Substitutions in a nanobody designed against a DUF4123 protein

The target, a DUF4123 domain-containing protein from Xanthomonadaceae, possibly one domain of it: MIDPALLERLRGVAFDGAATARDGVFAVLDGAMVERLPARLAVSGCEYSCLFSGALDPLLEEAAPHLVRLRADDPFGETVLRQGWNDHWGIVLHAGPGMGLYEVRQHLRRHLRVLDAEGRAMFFRFYDPRVFRLVIPQLERQARRDFFGPIRRFVVEDERPDTVLCFESNGALQGRAVALSPATLDTA

The starting design, a 126-residue nanobody: DVQLVESGGGLVQAGGSLRLSCAASGFTRGYPNSYWGRQAPGKGREWVSGIDALGGDTAYASSVKGRFTISRDNAKNTLYLQMNNLKPEDTALYYCVKSLLPLPLVALGGDALTYWGQGTQVTVSS

Here is the predicted structure of the unmutated complex.
Amino acid sequence: MIDPALLERLRGVAFDGAATARDGVFAVLDGAMVERLPARLAVSGCEYSCLFSGALDPLLEEAAPHLVRLRADDPFGETVLRQGWNDHWGIVLHAGPGMGLYEVRQHLRRHLRVLDAEGRAMFFRFYDPRVFRLVIPQLERQARRDFFGPIRRFVVEDERPDTVLCFESNGALQGRAVALSPATLDTA
Amino acid sequence: DVQLVESGGGLVQAGGSLRLSCAASGFTRGYPNSYWGRQAPGKGREWVSGIDALGGDTAYASSVKGRFTISRDNAKNTLYLQMNNLKPEDTALYYCVKSLLPLPLVALGGDALTYWGQGTQVTVSS
Repeated sequence: MIDPALLERLRGVAFDGAATARDGVFAVLDGAMVERLPARLAVSGCEYSCLFSGALDPLLEEAAPHLVRLRADDPFGETVLRQGWNDHWGIVLHAGPGMGLYEVRQHLRRHLRVLDAEGRAMFFRFYDPRVFRLVIPQLERQARRDFFGPIRRFVVEDERPDTVLCFESNGALQGRAVALSPATLDTA
Repeated sequence: DVQLVESGGGLVQAGGSLRLSCAASGFTRGYPNSYWGRQAPGKGREWVSGIDALGGDTAYASSVKGRFTISRDNAKNTLYLQMNNLKPEDTALYYCVKSLLPLPLVALGGDALTYWGQGTQVTVSS
């Protein structure tokens, strides 16, 4: 759970309209980390869709990743940042103009498995921020471009609770660290 | 916390079969990828088999392909390795691994991302 003193800065990084005024803001939430995620989404008023398809076992559906479109004024988006940040609820992303929930879902679904060096496909929990920040820097450049596709930015928890990692489609492999507290920047 | 306990090892004659089980306790809802590894005496650890978190895709080391079958029962939170046509070179300590990471990055995980069993001994006599 994020320190309440840092929440306004976090909200700015997640939603700031000047940098993303034409981009949609989405979250991929991990049903394994968010209790009763499908039920909470059903009453949220948000656009959302499960990333898995077909008839699902109820336990699998509860634990499945869900894509949610967020708006800065939505109560559910506030809940995600206030309660979920630093508790591994998921990741936030910014998709380019014209990318709705369906188009983002179809892109993300193509990346639920990743091939290892021997061509074996394994489930890739990219929406878990602990997995995301370890795996994304390991991708070679073309694989990283393919993973981003229409997504311009991922906003992800760092191990440090007062820091956010921003991964840009045209940016550094390790992402860019954004301090949520100004006091951490005064010593150089 | 999650614990992984292997069972089903033992002494078997060449050509025989064993079924290993790995029971998880301290349940995690993360749906990790699951793997079997083995370590023969005096040798490094060798990857044997993996099954992805959703049970759709399986993979095998070339030395065991066609003889070993990985499977799991999500309701029982149990991973299996059916080993057929066993050979003396299959003698090893067999251990299960559950990880939120895909296979090439498993060693990078911390306790929250990767869980290791202690192993069960398989000995194949000639």

The site centred on the target's strand residues R113 to D116 and R120 to F123, where nonpolar and charged side chains mingle. The nanobody's CDR1 and CDR2 reached from there toward target F52, L60 and A63, while its leucine-rich CDR3 extended to the helix carrying target R130, V131, L134 and V135. Numbering is sequential along each chain and follows no antibody scheme. All structures and outcomes here were computed, and none was checked by experiment.

Trial 1 made P102→E in CDR3, and the modelled interface deteriorated sharply. The proline had rested against target V114, whereas the variant could not be placed on the target with confidence. A charge probably sat badly beside that valine, and losing the proline may also have loosened the loop. The starting design remained the baseline.

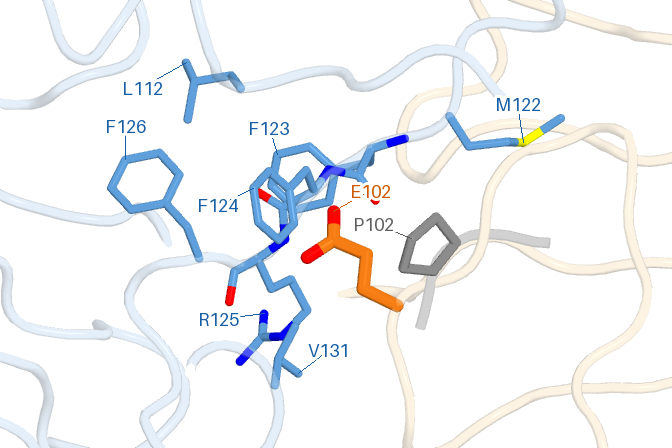
P102→E, laid onto the earlier design's pose near target M122, F123 and F124, with the old side chain gray, the new one orange and target residues blue. Throughout, dashed lines are the polar contacts of just the one model drawn; the text counts only contacts that most of the models share.

Trial 2 combined A59→K in CDR2 with P102→Q, and predicted binding was far weaker. Binder A59 had lain against target R120, and P102 against target V114. No reliable pose emerged, so I could only guess at causes: lysine may have been repelled by the arginine, or glutamine may have been too polar for the valine. Neither was kept.

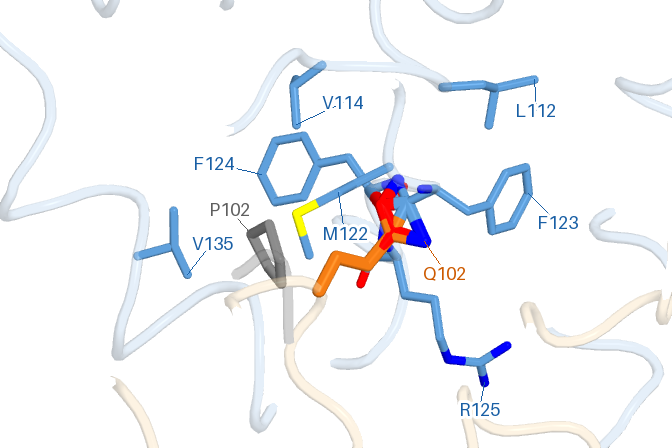
P102→Q near target V114, M122 and F124.

In trial 3, Y31→H in CDR1 with L54→F in CDR2 made the modelled interaction much weaker. The tyrosine had hydrogen-bonded to the backbone of target L59 and leaned on L60 and A63, while the leucine met target F52 and F123. The variant's placement was uncertain, leaving no way to divide the blame, and the baseline stood.

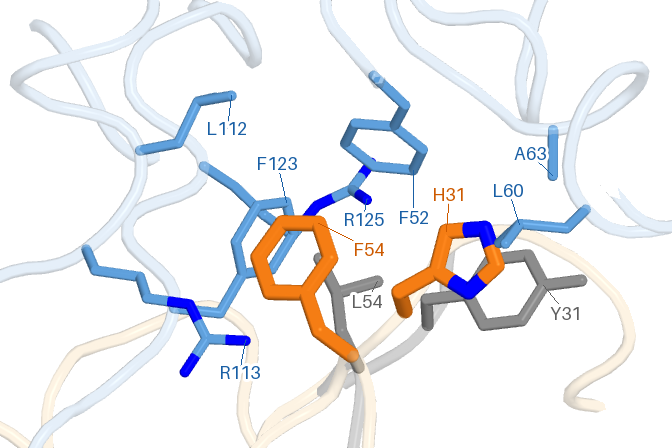
Y31→H and L54→F with target F52, L60, A63 and F123.

Trial 4 paired Y31→Q with P32→Y, and the modelled interface improved. Residue 31 left target L59, L60 and A63 to lie along M33 and R125, forming a backbone hydrogen bond with R125 and another hydrogen bond with D128. Glutamine can both donate and accept, which plausibly suited this polar spot. Binder P32 had made no steady contact, and Y32 only grazed target R130, but its share of the gain could not be separated. Both entered the baseline.

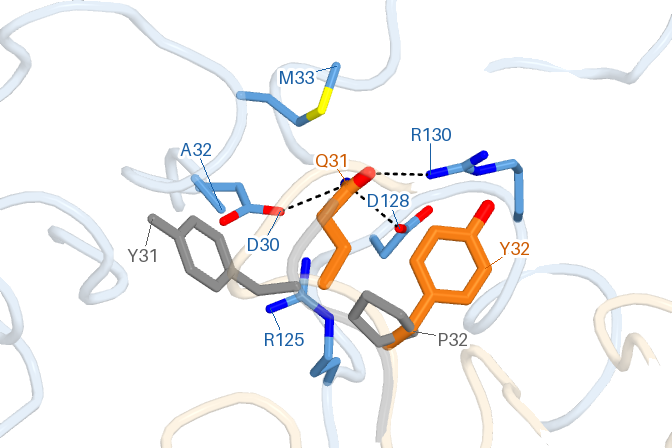
Y31→Q and P32→Y, with the old binder laid onto the new pose, near target M33, R125, D128 and R130.

Trial 5 tried L100→P and P102→F in CDR3, and predicted affinity fell steeply. In the baseline, L100 lay against target R130, and P102 nestled among target V114, M122 and F124. The variant found no convincing position. Moving a proline may have reshaped the loop, or phenylalanine may have been too bulky, and the pair was dropped.

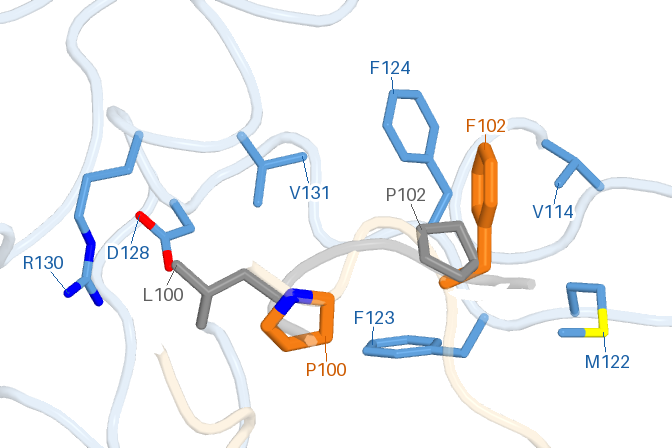
L100→P and P102→F near target V114, M122, F124 and R130.

Trial 6 made D52→S in CDR2, and predicted binding was essentially unchanged. The aspartate had contacted target F123, and serine just brushed M122 and F123. The charge seemed to contribute little in this pose, and the baseline kept D52.

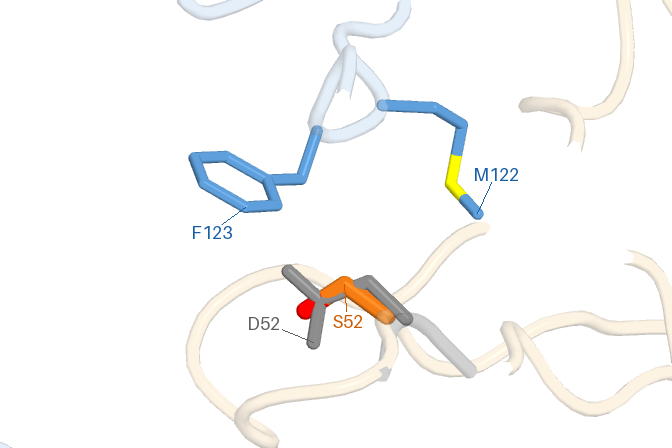
D52→S beside target M122 and F123.

With Q31→D in trial 7, the modelled interaction became far weaker. Aspartate made a salt bridge with target R125, but it gave up glutamine's contact with M33 and its hydrogen bonds to R125 and D128. It also came close to the like charge of target D30. I inferred that repulsion and lost contacts outweighed the salt bridge. Q31 stayed.

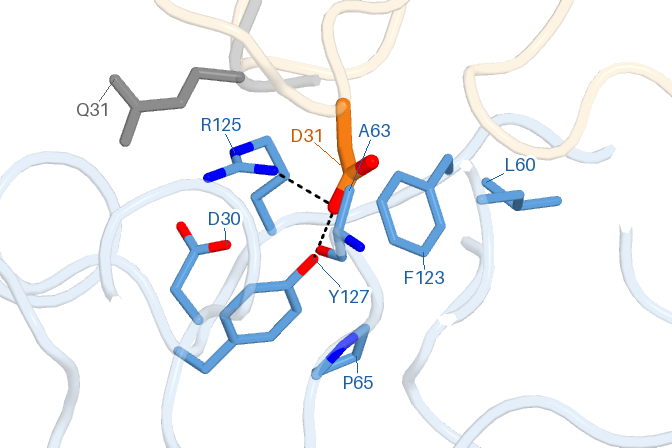
Q31→D near target D30, R125 and Y127.

Trial 8 introduced Q31→Y and N33→D, a pair expected to hurt. Tyrosine traded glutamine's polar contacts for packing against target A32 and A63. Binder residue 33, previously just skimming target F123, formed a salt bridge with R125. Binder T28 and R29 gained hydrogen bonds to target R130, but binder D52 and L54 came away from target F123. CDR1's new bonds may have come at the expense of CDR2's seating, and the baseline was retained.

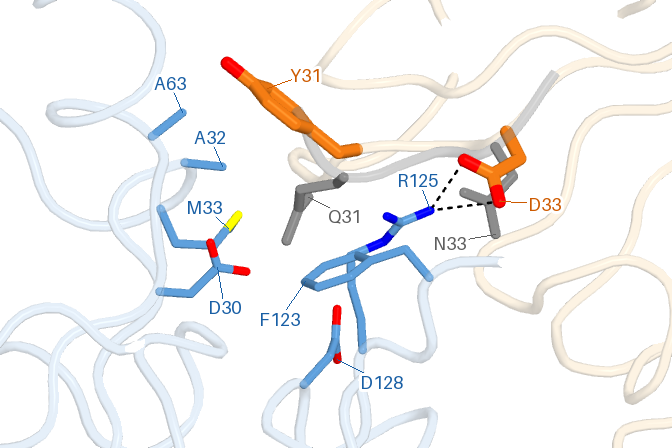
Q31→Y and N33→D near target A32, A63, F123 and R125.

Trial 9 brought G55→L in CDR2 and P104→I in CDR3, and predicted affinity rose. The glycine had made no lasting contact, but leucine reached target F52 and L60, and neighbouring binder L54 gained target A63. Isoleucine kept the proline's contacts with target D116 and M122 while losing V114 and L115. Fuller cover of the nonpolar patch around F52 was the likelier explanation, though neither substitution was tested alone. Both were carried forward.

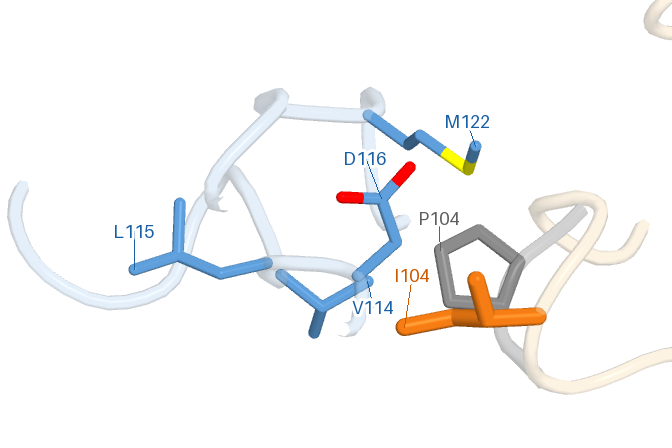
P104→I beside target V114, L115, D116 and M122.

Trial 10 made Y35→G in CDR1, and the modelled interaction got stronger. Neither residue held a steady contact with the target, so the effect was presumably indirect, with removal of the ring perhaps letting the loops resettle. Binder A59 gained target M122, binder L101 gained target L134, and framework S62 hydrogen-bonded to target E118. Meanwhile binder Q31 lost a hydrogen bond to target D30, and binder P102 and L105 left target F124. This became the baseline.

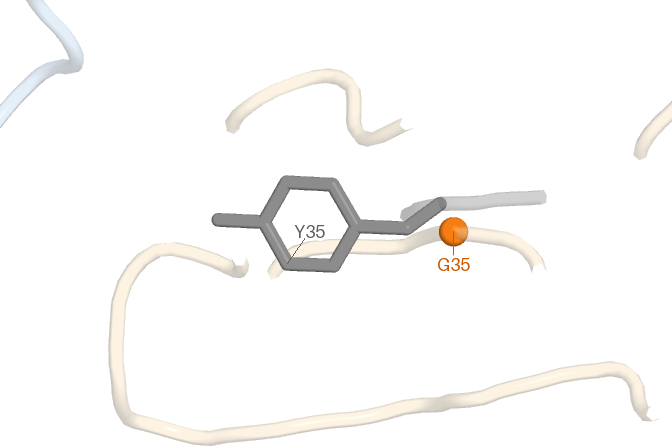
Y35→G, with no target residue close enough to be drawn.

In trial 11, L55→R with I104→V was expected to hurt badly. Arginine still met target F52 and L60, but lost the contact L55 now had with F123 and brought a positive charge near target R113. The shorter valine missed target V114, which I104 reached in this baseline. The bond from binder S62 to target E118 also went. Repulsion and poorer packing could both have contributed, and neither substitution was adopted.

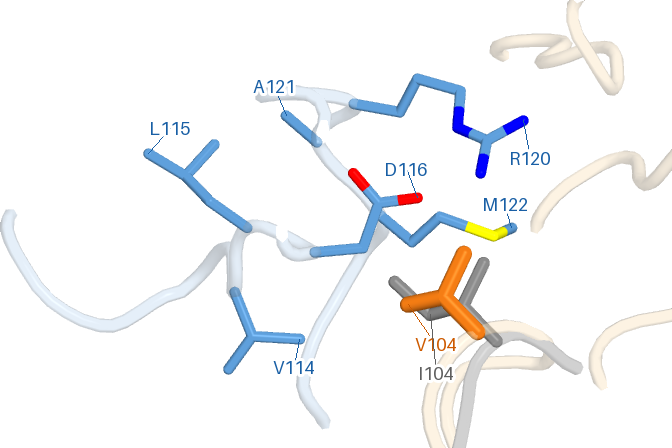
I104→V beside target V114, D116 and M122.

Trial 12 combined D57→L in CDR2 with L100→T, and the modelled interface deteriorated severely. Binder D57 had formed a salt bridge with target R113 and a hydrogen bond to the backbone of F123, neither of which a leucine side chain can supply. Threonine offered less surface than L100 to lay against target R130. Without a trustworthy pose, either loss remained a possible cause, and the baseline held.

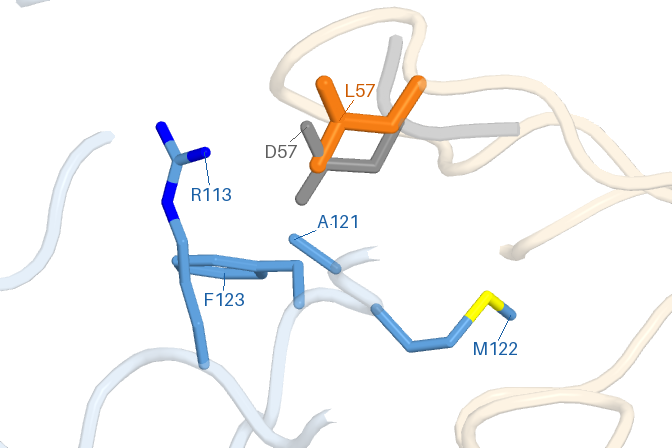
D57→L near target R113, M122 and F123.

Trial 13 put L55→W and T58→M into CDR2, and predicted binding was weaker. Tryptophan kept target F52 and F123 but lost L60, suggesting that the broad ring fitted less well than leucine. Methionine gave up threonine's faint touch on target A121 and found nothing steady in exchange. Both were set aside.

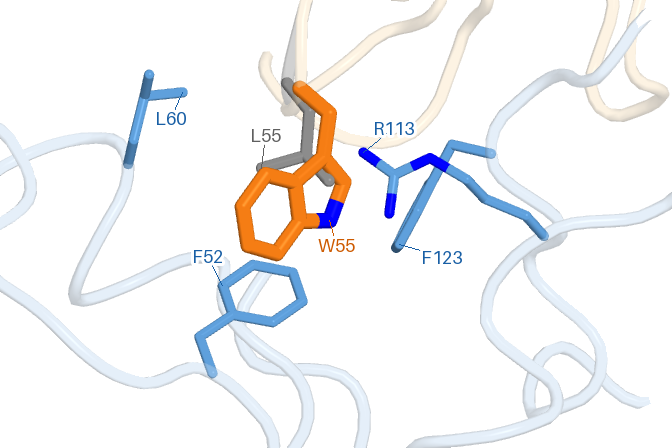
L55→W among target F52, L60, R113 and F123.

Trial 14 made I104→L alone, and predicted affinity fell. Leucine retained target D116 and M122 but lost V114, while binder P102 shifted from target M122 to F124. Since the two side chains are isomers, shape was the likely issue, with isoleucine's branch near the backbone fitting better. I104 stayed.

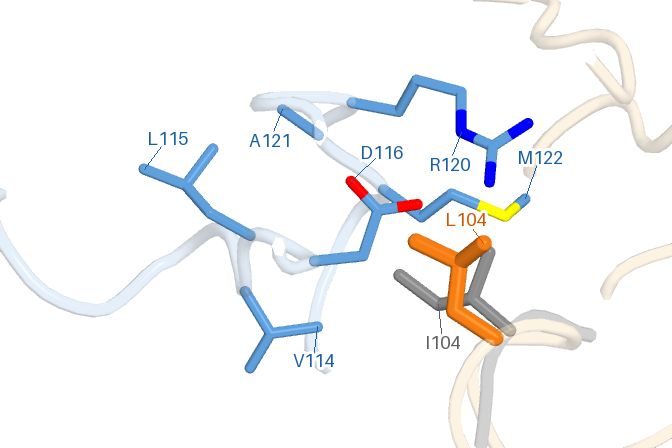
I104→L beside target V114, D116 and M122.

Trial 15 joined G50→T in CDR2 to P102→Y, and the modelled interaction got much weaker. Threonine lost glycine's slight contact with target M122. Tyrosine spread from target M122 across V114, F123 and F124, hydrogen-bonding to the F124 backbone, and binder Q31 regained its bond to target D30. However, binder A59, S62 and I104 lost target M122, E118 and V114 respectively. The added bulk at either position may have displaced its neighbours, and the baseline was unchanged.

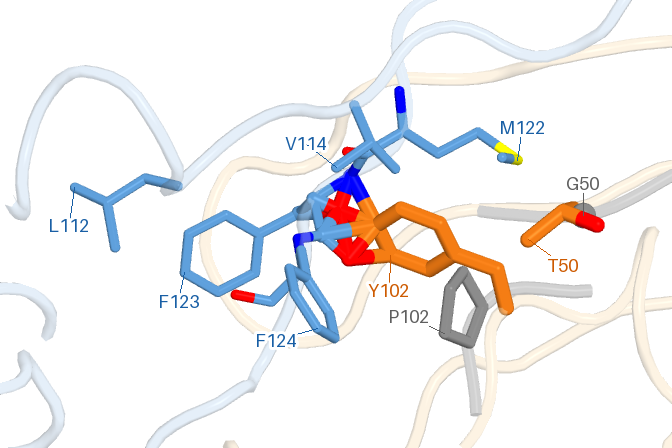
G50→T and P102→Y near target V114, M122, F123 and F124.

Trial 16 revisited D52→S on the newer baseline, and predicted affinity stayed about level. Serine contacted target F123 as aspartate had. Binder D57, A59 and P102 picked up target M122, R120 and F124 respectively, while binder L113 lost target L134, to no clear net effect. D52 was kept.

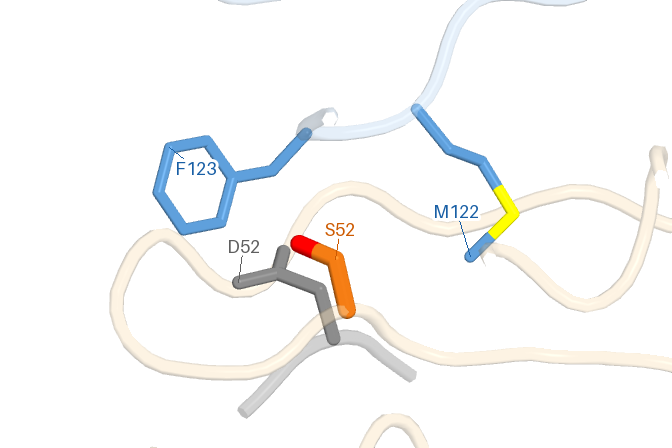
D52→S next to target M122 and F123.

The best design was the one from trial 10, carrying Y31→Q, P32→Y, Y35→G, G55→L and P104→I. Its interface was modelled with confidence, and its predicted binding was far stronger than at the start.

Its sequence: DVQLVESGGGLVQAGGSLRLSCAASGFTRGQYNSGWGRQAPGKGREWVSGIDALLGDTAYASSVKGRFTISRDNAKNTLYLQMNNLKPEDTALYYCVKSLLPLILVALGGDALTYWGQGTQVTVSS

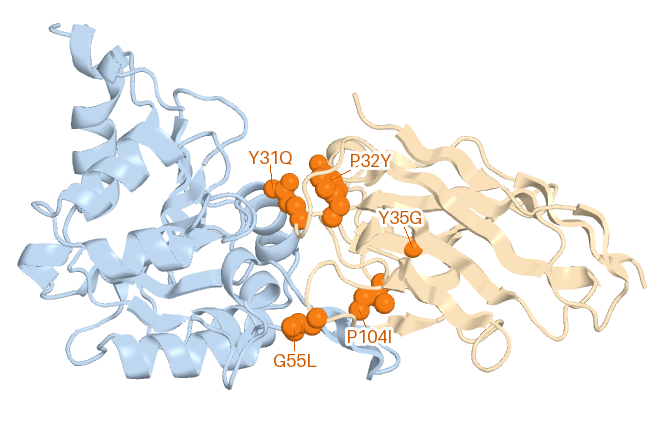
The whole final complex, with the target pale blue, the binder pale orange and side chains that differ from the start as orange spheres.

For this target, the predictions favored aliphatic side chains of the right shape, flanked by well-placed polar ones. Binder L54 and L55 covered target F52, L60 and F123, while P102 and I104 met target M122, with isoleucine preferred to leucine and also reaching V114. Binder L100, L101 and L113 lay along the target's R130 to L134 helix. Among the polar contacts, neutral Q31 sat by target R125, D57 paired with target R113, and S62 bonded to target E118. Glycine was preferred to tyrosine at binder position 35, and position 52 accepted aspartate or serine. The predictions argued against an acid at binder position 31 or 102, and every variant lacking P102 did far worse. More tentatively, since these changes came in pairs, they disfavored a positive charge or large ring at position 55 and the loss of D57 or L100.